User: The target is an Lrp/AsnC family transcriptional regulator from Actinomycetes: MTVQGESSAEARTIHRARPEHRSATPGAALDEIDLRLVELLQANSRAANNALADAVGIAPSTCLQRIRRLRETGVITRFTVDVDRRVLGLGLQALIGVRIRAGARHEMSAFMTALATLPGVVQTFFLGGDEDFLVHVAVRDSDAVRDFVLEHLSSHPAVAGTRTSLVLDHSRTAAALA

The starting minibinder, 73 residues long, is: GVEELARRFRALLDELRRGGSPERVFLRMTRAFWAALKEAGGDEELRRRIKEELRRAFEEHERLADEYRRRAQ

Predicted complex (target, then binder):
């Protein structure tokens, strides 16, 4: 699976990094071993290098070099951990759609940057449609969701409207390579 | 307080007048506003005054940002 996503602070860089020069391997395609390594790491990011190497049938030093290359080229973006937010006292999630006033659209990126730094914001999404972006928050209770909306969104002159959906359940799966 | 927030907004708007980035100033004004609301807590009169200060500052930011973009054409 070749990554099509936006990257880091220079979010458009991975988009432009489609193969632009020839190498010994065809284009930007990952080989079979690379894809298996990615799948194993998506299932367990703490997998030991020797275990990975054994699983794909290569030398440990070669495995380490391949993983290093996958990181350097941006195929592997980061290693992270999922946490059960209930144990942090943040057991309620909400998805908040936001519409930006027409006169403030030039500032939408700056607004999203500010929102991303607030406690409780898990992620944000630029949307193509009636709403301009979606804010995913994790907080302690429904009062905290209401307070978040009133204090950071509804009170702001750039915001034309919001729509809040409380998350009653969700599931997360490892990204499938195929 | 409100007076400190107003001073911060004036300084930020002055940066924009001197050719600073409208996006960066918008971001800093937004963060200062949120911080001020948090500090005000449940004080409804103070919160009302803070919101009024942002509204005025945001209107001025919009005018200056439009000028900035016209000069950049």
């Amino acid at each position: 699976m070749t990554v099509q996503g936006e990257s880091s602070a220079e979010a458009r860089t991975i988009h432009r990094a489609r193969p632009e020069h020839r190498s010994a391997t065809p284009g930007a395609a990952l080989d079979e071993i690379d894809l298996r390594l990615v799948e194993l790491l998506q299932a367990n990011s703490r997998a030991a290098n020797n275990a990975l190497a054994d699983a794909v049938g290569i030398a440990p030093s070669t495995c380490l070099q391949r993983i290093r290359r996958l990181r350097e080229t941006g195929v592997i973006t980061r290693f992270t951990v999922d946490v059960d937010r209930r144990v942090l006292g943040l057991g309620l999630q909400a998805l908040i759609g936001v519409r930006i006033r027409a006169g403030a659209r030039h500032e939408m990126s700056a607004f999203m940057t500010a929102l991303a730094t607030l406690p409780g914001v898990v992620q944000t999404f630029f949307l193509g449609g009636d709403e301009d972006f979606l804010v995913h928050v994790a907080v302690r209770d429904s009062d905290a969701v209401r307070d978040f909306v009133l204090e950071h969104l509804s009170s702001h002159p750039a915001v034309a409207g919001t729509r809040t959906s409380l998350v009653l359940d969700h599931s997360r799966t490892a990204a499938a390579l195929a | 307080g409100v007076e400190e927030l107003a001073r911060r907004f004036r300084a930020l708007l002055d940066e924009l007048r001197r050719g600073g980035s409208p996006e960066r100033v918008f971001l800093r004004m937004t963060r200062a506003f949120w911080a001020a609301l948090k500090e005000a807590g449940g004080d409804e009169e103070l919160r009302r005054r803070i919101k009024e200060e942002l509204r005025r500052a945001f209107e001025e930011h919009e005018r200056l940002a439009d000028e900035y973009r016209r000069r950049a054409q």

Where do they meet?

Expert: Binder helices 2 and 3 cover a hydrophobic target patch around Phe111 and Ala114 and the stretch from Glu151 to Ala158. Residues numbered above 100 are the target's; the others mentioned are the binder's. All structures and outcomes here are computed, not measured.

User: What would you expect from Phe33 to His with Trp34 to Leu? Phe33 touches Ser155; Trp34 contacts Phe111, Ala114, Leu115, Leu118 and His152, hydrogen-bonding to the His152 backbone.

Expert: Weaker predicted binding, so the start remains the incumbent, our best so far. His33 makes no steady contact, and Leu34 reaches only Leu118 and His152. New contacts elsewhere, including an Arg47–Glu151 salt bridge, apparently cannot compensate.

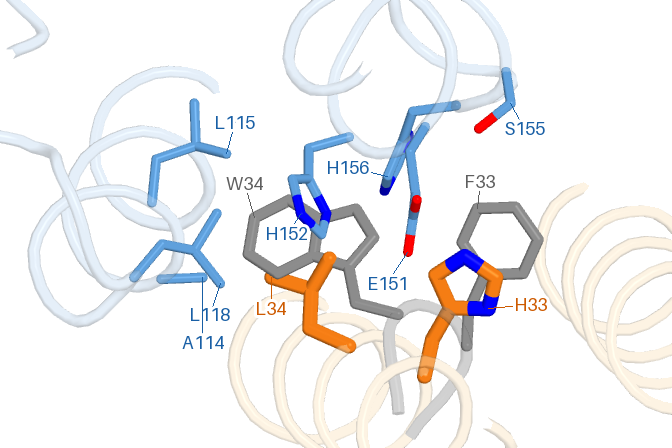
Trp34 to Leu and Phe33 to His near Leu118, His152 and Ser155, with old side chains gray, new ones orange and target residues blue. Dashes in these pictures mark polar contacts in a single prediction; some don't hold up in repeat predictions, and the text doesn't count them.

User: Does combining Phe26 to Glu, Leu27 to Gln and Trp34 to Tyr improve binding? Phe26 lies against Glu107, Phe111, His156 and Ala158, and Leu27 against Thr113 and Ala114.

Expert: No, predicted binding is far worse, with no reliable pose. More polar side chains probably suit this patch poorly, though no single substitution can be blamed.

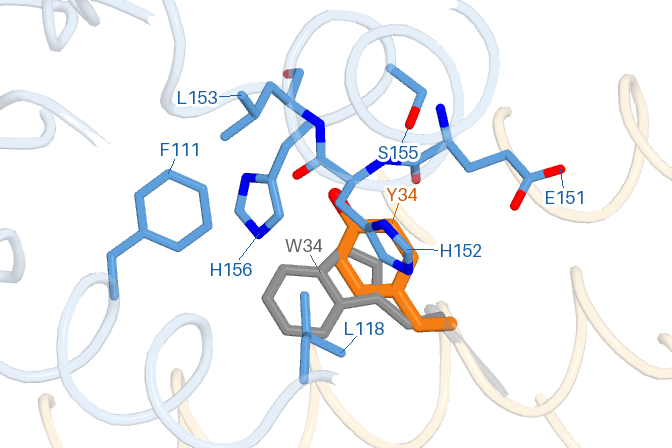
Trp34 to Tyr, overlaid on the incumbent's pose near Phe111 and His152.

User: How does a candidate with Thr30 to Asn, Trp34 to Ser and His61 to Tyr rank? Thr30 touches Phe111 and hydrogen-bonds to His156; His61 touches Glu107.

Expert: Far below the incumbent, with no dependable placement predicted. Serine likely leaves tryptophan's space unfilled, and asparagine may disturb the neighboring hydrogen bond.

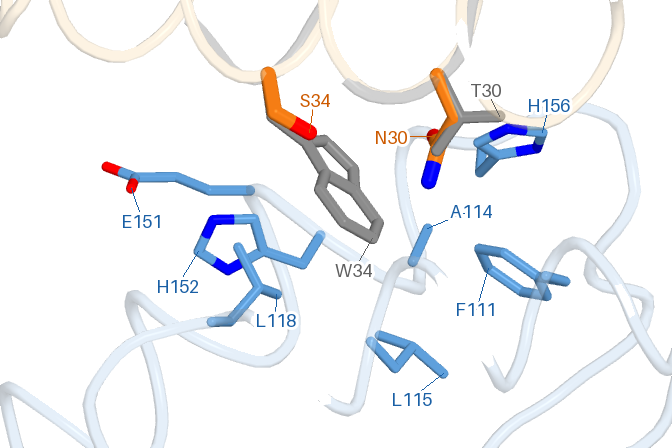
Trp34 to Ser and Thr30 to Asn, overlaid on the incumbent's pose near Phe111 and His156.

User: Verdict on Glu23 to Lys, Phe26 to Lys and Phe33 to Tyr? Glu23 only grazes His106, Glu107 and Ala110.

Expert: Predicted to be strongly detrimental, leaving the pose uncertain. Burying a charge in place of the Phe26 ring is one plausible cause.

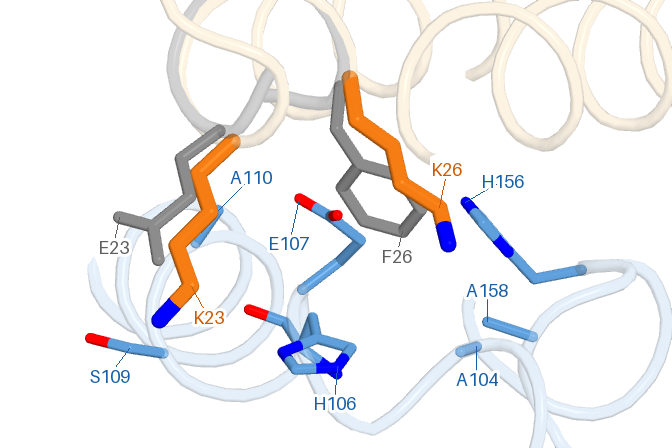
Phe26 to Lys and Glu23 to Lys, overlaid on the incumbent's pose near Glu107 and His156.

User: What should Phe58 to Gln do? The ring rests on Pro157 and Ala158.

Expert: It is expected to weaken binding greatly, and no convincing pose emerges. This target loop seems to need a nonpolar partner.

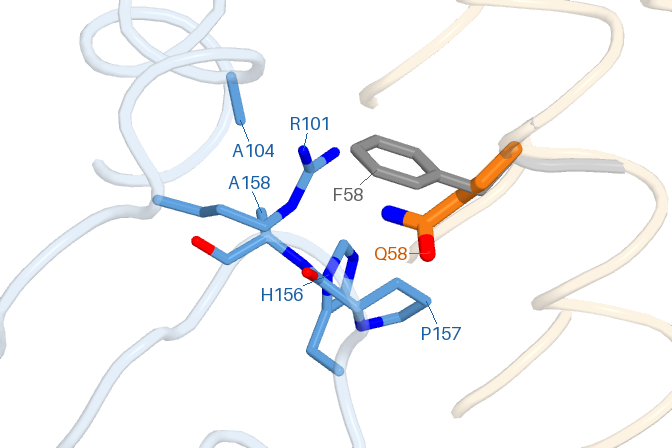
Phe58 to Gln, overlaid on the incumbent's pose near Pro157 and Ala158.

User: Does the binder stick better with Arg31 to Leu and His61 to Tyr? Arg31 brushes Thr113, Ala114 and Thr117.

Expert: Yes, predicted binding improves, making this the incumbent. Leu31 settles on Ala114, Tyr61 hydrogen-bonds to Glu107, and Phe26 gains Ala110. Either the nonpolar packing or the hydrogen bond could be responsible.

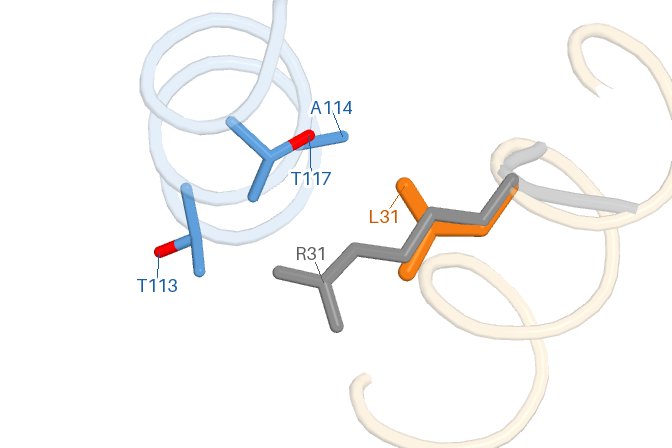
Arg31 to Leu beside Thr113, Ala114 and Thr117.

User: Where does Leu54 to Ala rank? Leu54 contacts His156 and Pro157.

Expert: Above the incumbent in predicted binding, so it carries forward. Ala54 keeps only Pro157, while Lys51 loses its packing against Ser155 and Phe58 loses Ala158. The contacts don't explain the gain; perhaps a smaller side chain eases crowding.

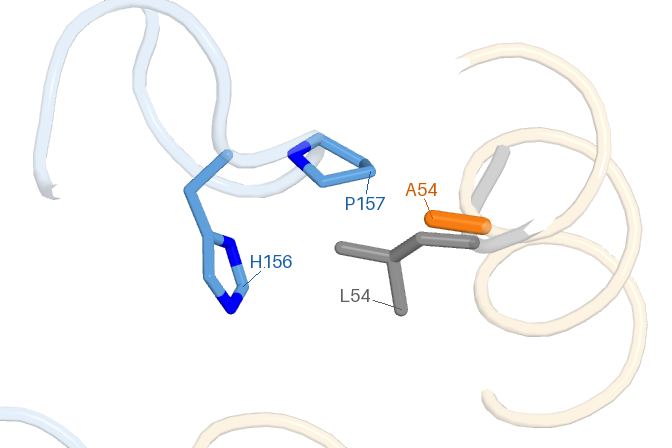
Leu54 to Ala beside His156 and Pro157.

User: Verdict on Glu23 to Thr with Glu62 to Asn? Glu23 skims Ser109 and Ala110; Glu62 forms a salt bridge with Arg101.

Expert: Detrimental, as modelled. Thr23 meets Ala110 and Lys51 regains Ser155, but Asn62 merely grazes Gly103. Losing the charge pair may outweigh the added packing.

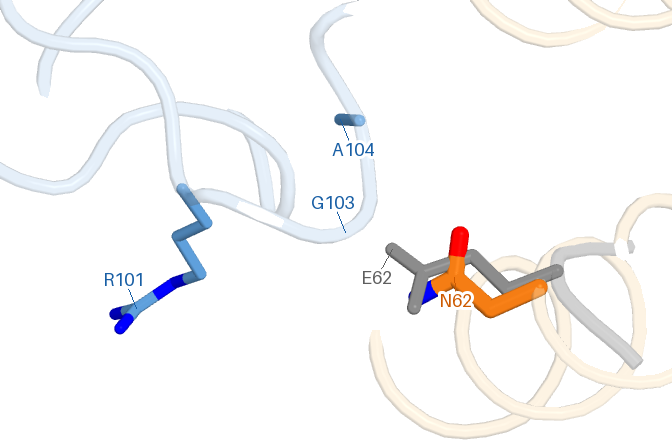
Glu62 to Asn near Arg101 and Gly103.

User: What would Tyr61 to Val with Glu62 to Lys do? The current residues pair with Glu107 and Arg101, respectively.

Expert: The prediction is weaker binding. Val61 has no steady contact, and Lys62 lies against Gly103. The hydrogen bond and salt bridge both disappear, and either loss could matter.

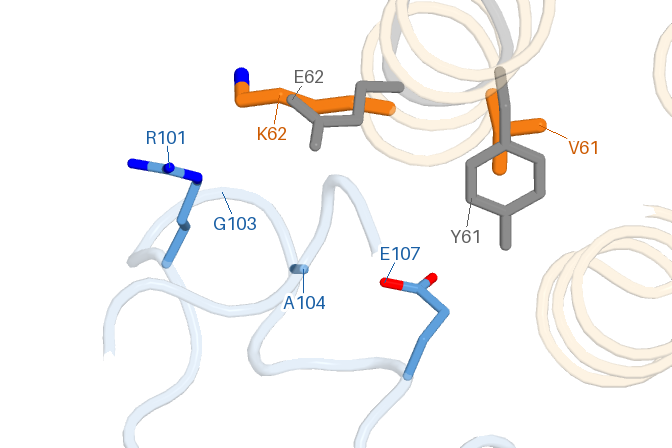
Glu62 to Lys and Tyr61 to Val near Arg101, Gly103 and Glu107.

User: Do Glu23 to Ala, Leu27 to Tyr and Tyr61 back to His help? The current residues sit by Ala110, Thr113 and Glu107, respectively.

Expert: Yes, computed binding improves, and this candidate becomes the incumbent. The Ala23 backbone hydrogen-bonds to Glu107, Tyr27 covers Thr113 and Ala114, and His61 touches Glu107. Phe26 slips off Ala110, and Leu31 loosens from Ala114. The three contributions cannot be separated.

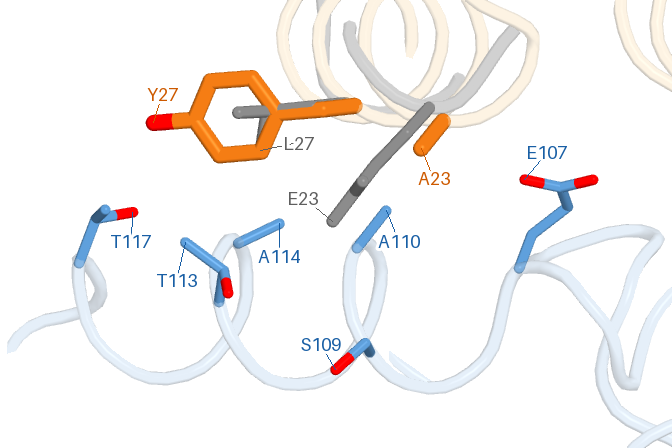
Leu27 to Tyr and Glu23 to Ala near Glu107, Thr113 and Ala114.

User: How does Tyr27 back to Leu rank when paired with Arg63 to Ala? Arg63 has no lasting target contact.

Expert: About level in predicted binding, so the incumbent stays. Leu27 covers the same residues, Ala63 stays clear, and Phe26, Thr30 and Leu31 gain packing. Either leucine or tyrosine seems adequate at 27.

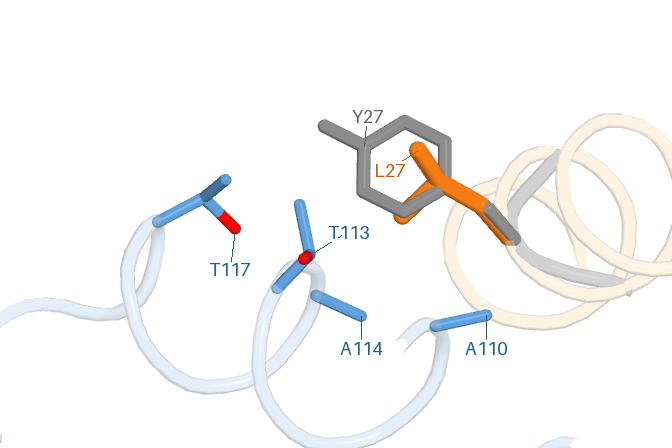
Tyr27 to Leu beside Thr113 and Ala114.

User: Verdict on Phe58 to Ile? The ring now contacts His156 and Pro157.

Expert: Predicted neutral, and not adopted. Ile58 keeps both partners, Arg55 reaches Pro157, and Thr30 and Leu31 reach Ala114. Given the glutamine result, hydrophobicity probably matters more here than aromaticity.

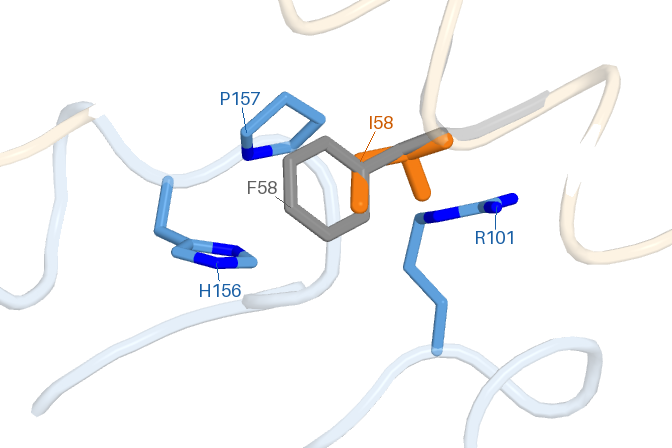
Phe58 to Ile beside His156 and Pro157.

User: What do you expect from Phe33 to His alone? Phe33 now spans Ser155, His156 and Pro157.

Expert: Little change in predicted binding, so Phe33 stays. His33 touches His156 and hydrogen-bonds to the Ser155 backbone, perhaps offsetting lost packing. This points to Trp34 to Leu as the first candidate's problem, although the background differs.

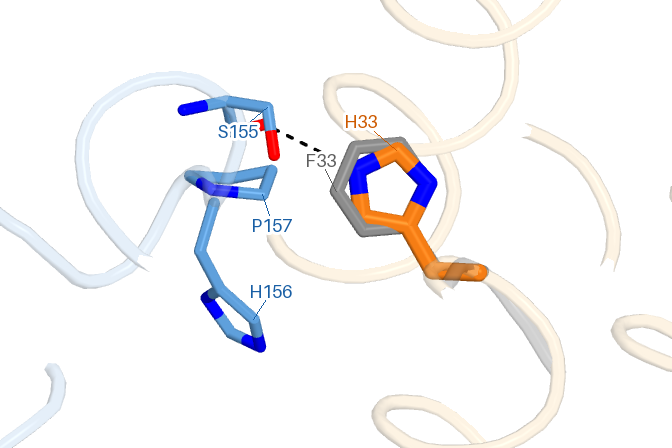
Phe33 to His beside Ser155, His156 and Pro157.

User: Does Tyr27 to Gln, replacing the ring over Thr113 and Ala114, tighten binding?

Expert: No, modelled binding is far worse. Gln27 finds no steady partner, the binder shifts, and Phe33 loses Pro157. Glutamine probably lacks the nonpolar surface that leucine and tyrosine both supply.

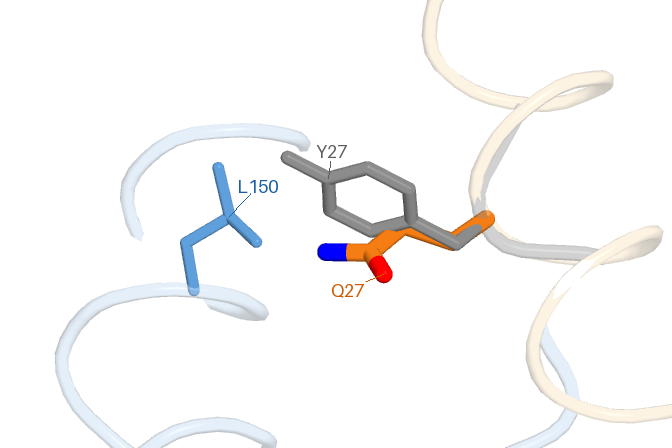
Tyr27 to Gln, with the incumbent overlaid on the candidate's pose and target Leu150 drawn.

User: Where would Arg47 to Asn, Ala54 to Tyr and Ala65 to Lys rank together? Arg47 forms a salt bridge with Glu151, Ala54 touches Pro157, and Ala65 brushes Glu107.

Expert: Far below the incumbent, with no trustworthy pose predicted. Crowding by Tyr54 would fit alanine's advantage over leucine, but removing the salt bridge or adding Lys65 may also contribute.

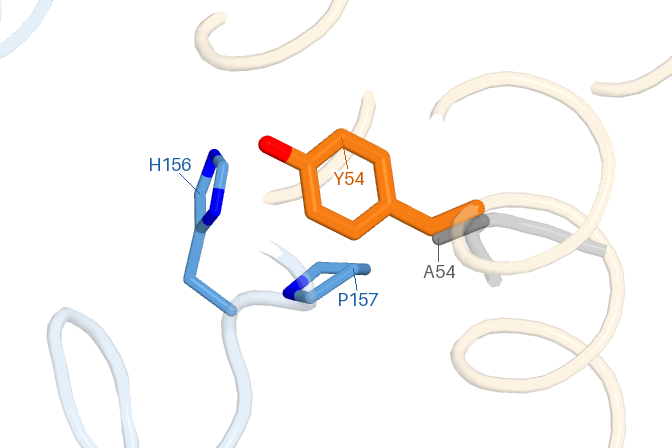
Ala54 to Tyr, overlaid on the incumbent's pose near His156 and Pro157.

User: Verdict on Ala23 to Glu with Lys51 to Ile? Ala23 has its backbone bond to Glu107; Lys51 hardly reaches Ser155.

Expert: Neutral in the prediction, so neither is kept. Glu23 puts negative charge near Glu107, while Ile51 rests on Ser155. These effects may cancel, or both may be small.

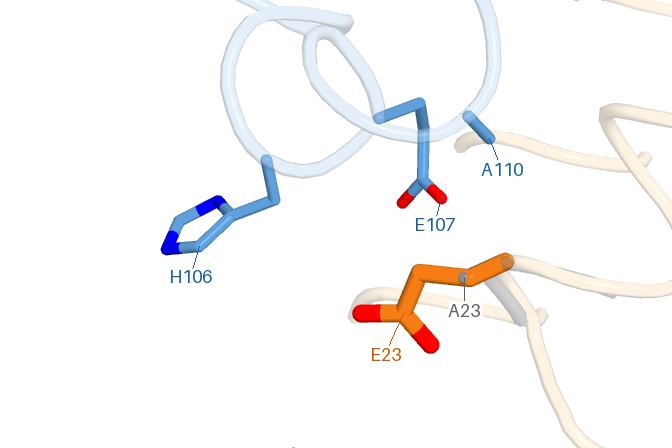
Ala23 to Glu near His106, Glu107 and Ala110.

User: What would Phe26 to Lys with Leu31 to Gln do? Phe26 retains its starting contacts; Leu31 lightly touches Ala114 and Thr117.

Expert: Predicted binding falls sharply, without a reliable pose. Every candidate with a charge at 26 fares this way, suggesting a need for nonpolar packing, though none changes that position alone.

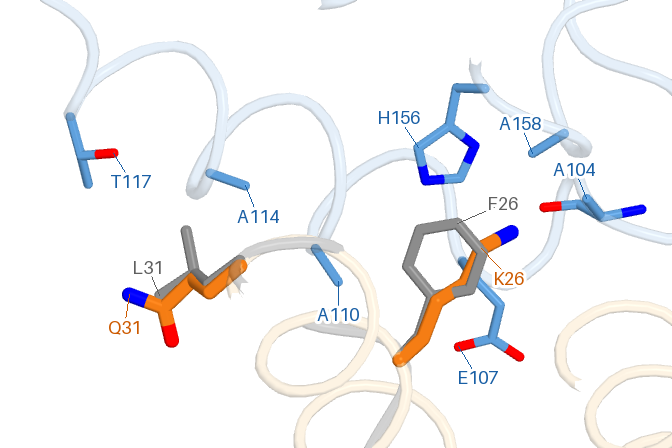
Phe26 to Lys and Leu31 to Gln, overlaid on the incumbent's pose near Glu107, Ala114 and His156.

User: Do Ala23 to Glu, Lys38 to Arg and Arg49 to Glu improve binding? Ala23 bonds to Glu107, Lys38 grazes Glu151, and Arg49 makes no steady contact.

Expert: No, predicted binding stays roughly where it is, and the incumbent holds. Glu23 keeps the backbone bond despite the nearby like charge, Arg38 skims Glu151 and His152, Glu49 stays clear, and Phe33 loses Pro157. These peripheral positions appear tolerant.

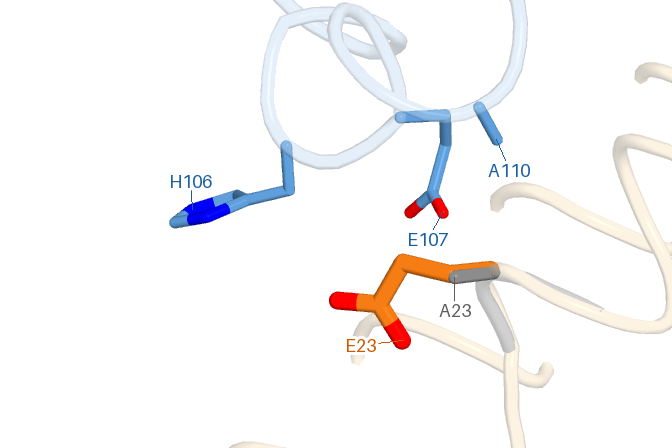
Ala23 to Glu beside His106, Glu107 and Ala110.

User: Which candidate ranks highest overall?

Expert: The one carrying Glu23 to Ala, Leu27 to Tyr, Arg31 to Leu and Leu54 to Ala. It has a confidently modelled interface and far better predicted binding than the start: GVEELARRFRALLDELRRGGSPARVFYRMTLAFWAALKEAGGDEELRRRIKEEARRAFEEHERLADEYRRRAQ

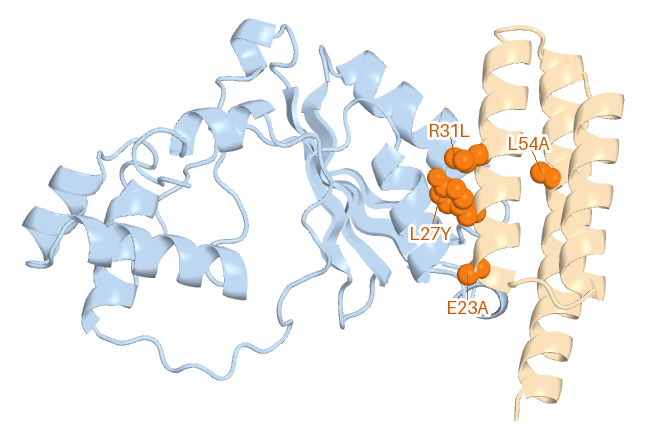
The whole complex, target pale blue and binder pale orange, with side chains that differ from the start as orange spheres.

User: What does this target want from a binder?

Expert: The predictions favor a hydrophobic face on helix 2: Phe26 against Phe111 and His156, leucine or tyrosine at 27 over Thr113 and Ala114, and Trp34 reaching from Phe111 to the His152 backbone. Thr30 adds a hydrogen bond to His156, and 33 accepts phenylalanine or histidine. Support for Phe26, Thr30, Leu31 and Trp34 comes only from combined substitutions.

On helix 3, they favor a small residue at 54 and a hydrophobic one at 58, both facing Pro157. Around the rim, Arg47 and Arg69 complement Glu151 and Glu107. Glutamate also seems preferable at 62, although its Arg101 salt bridge is absent from the best design.

The predictions argue against glutamine at 27 or 58 and bulk at 54, and more tentatively against charge at 26 or anything smaller than tryptophan at 34.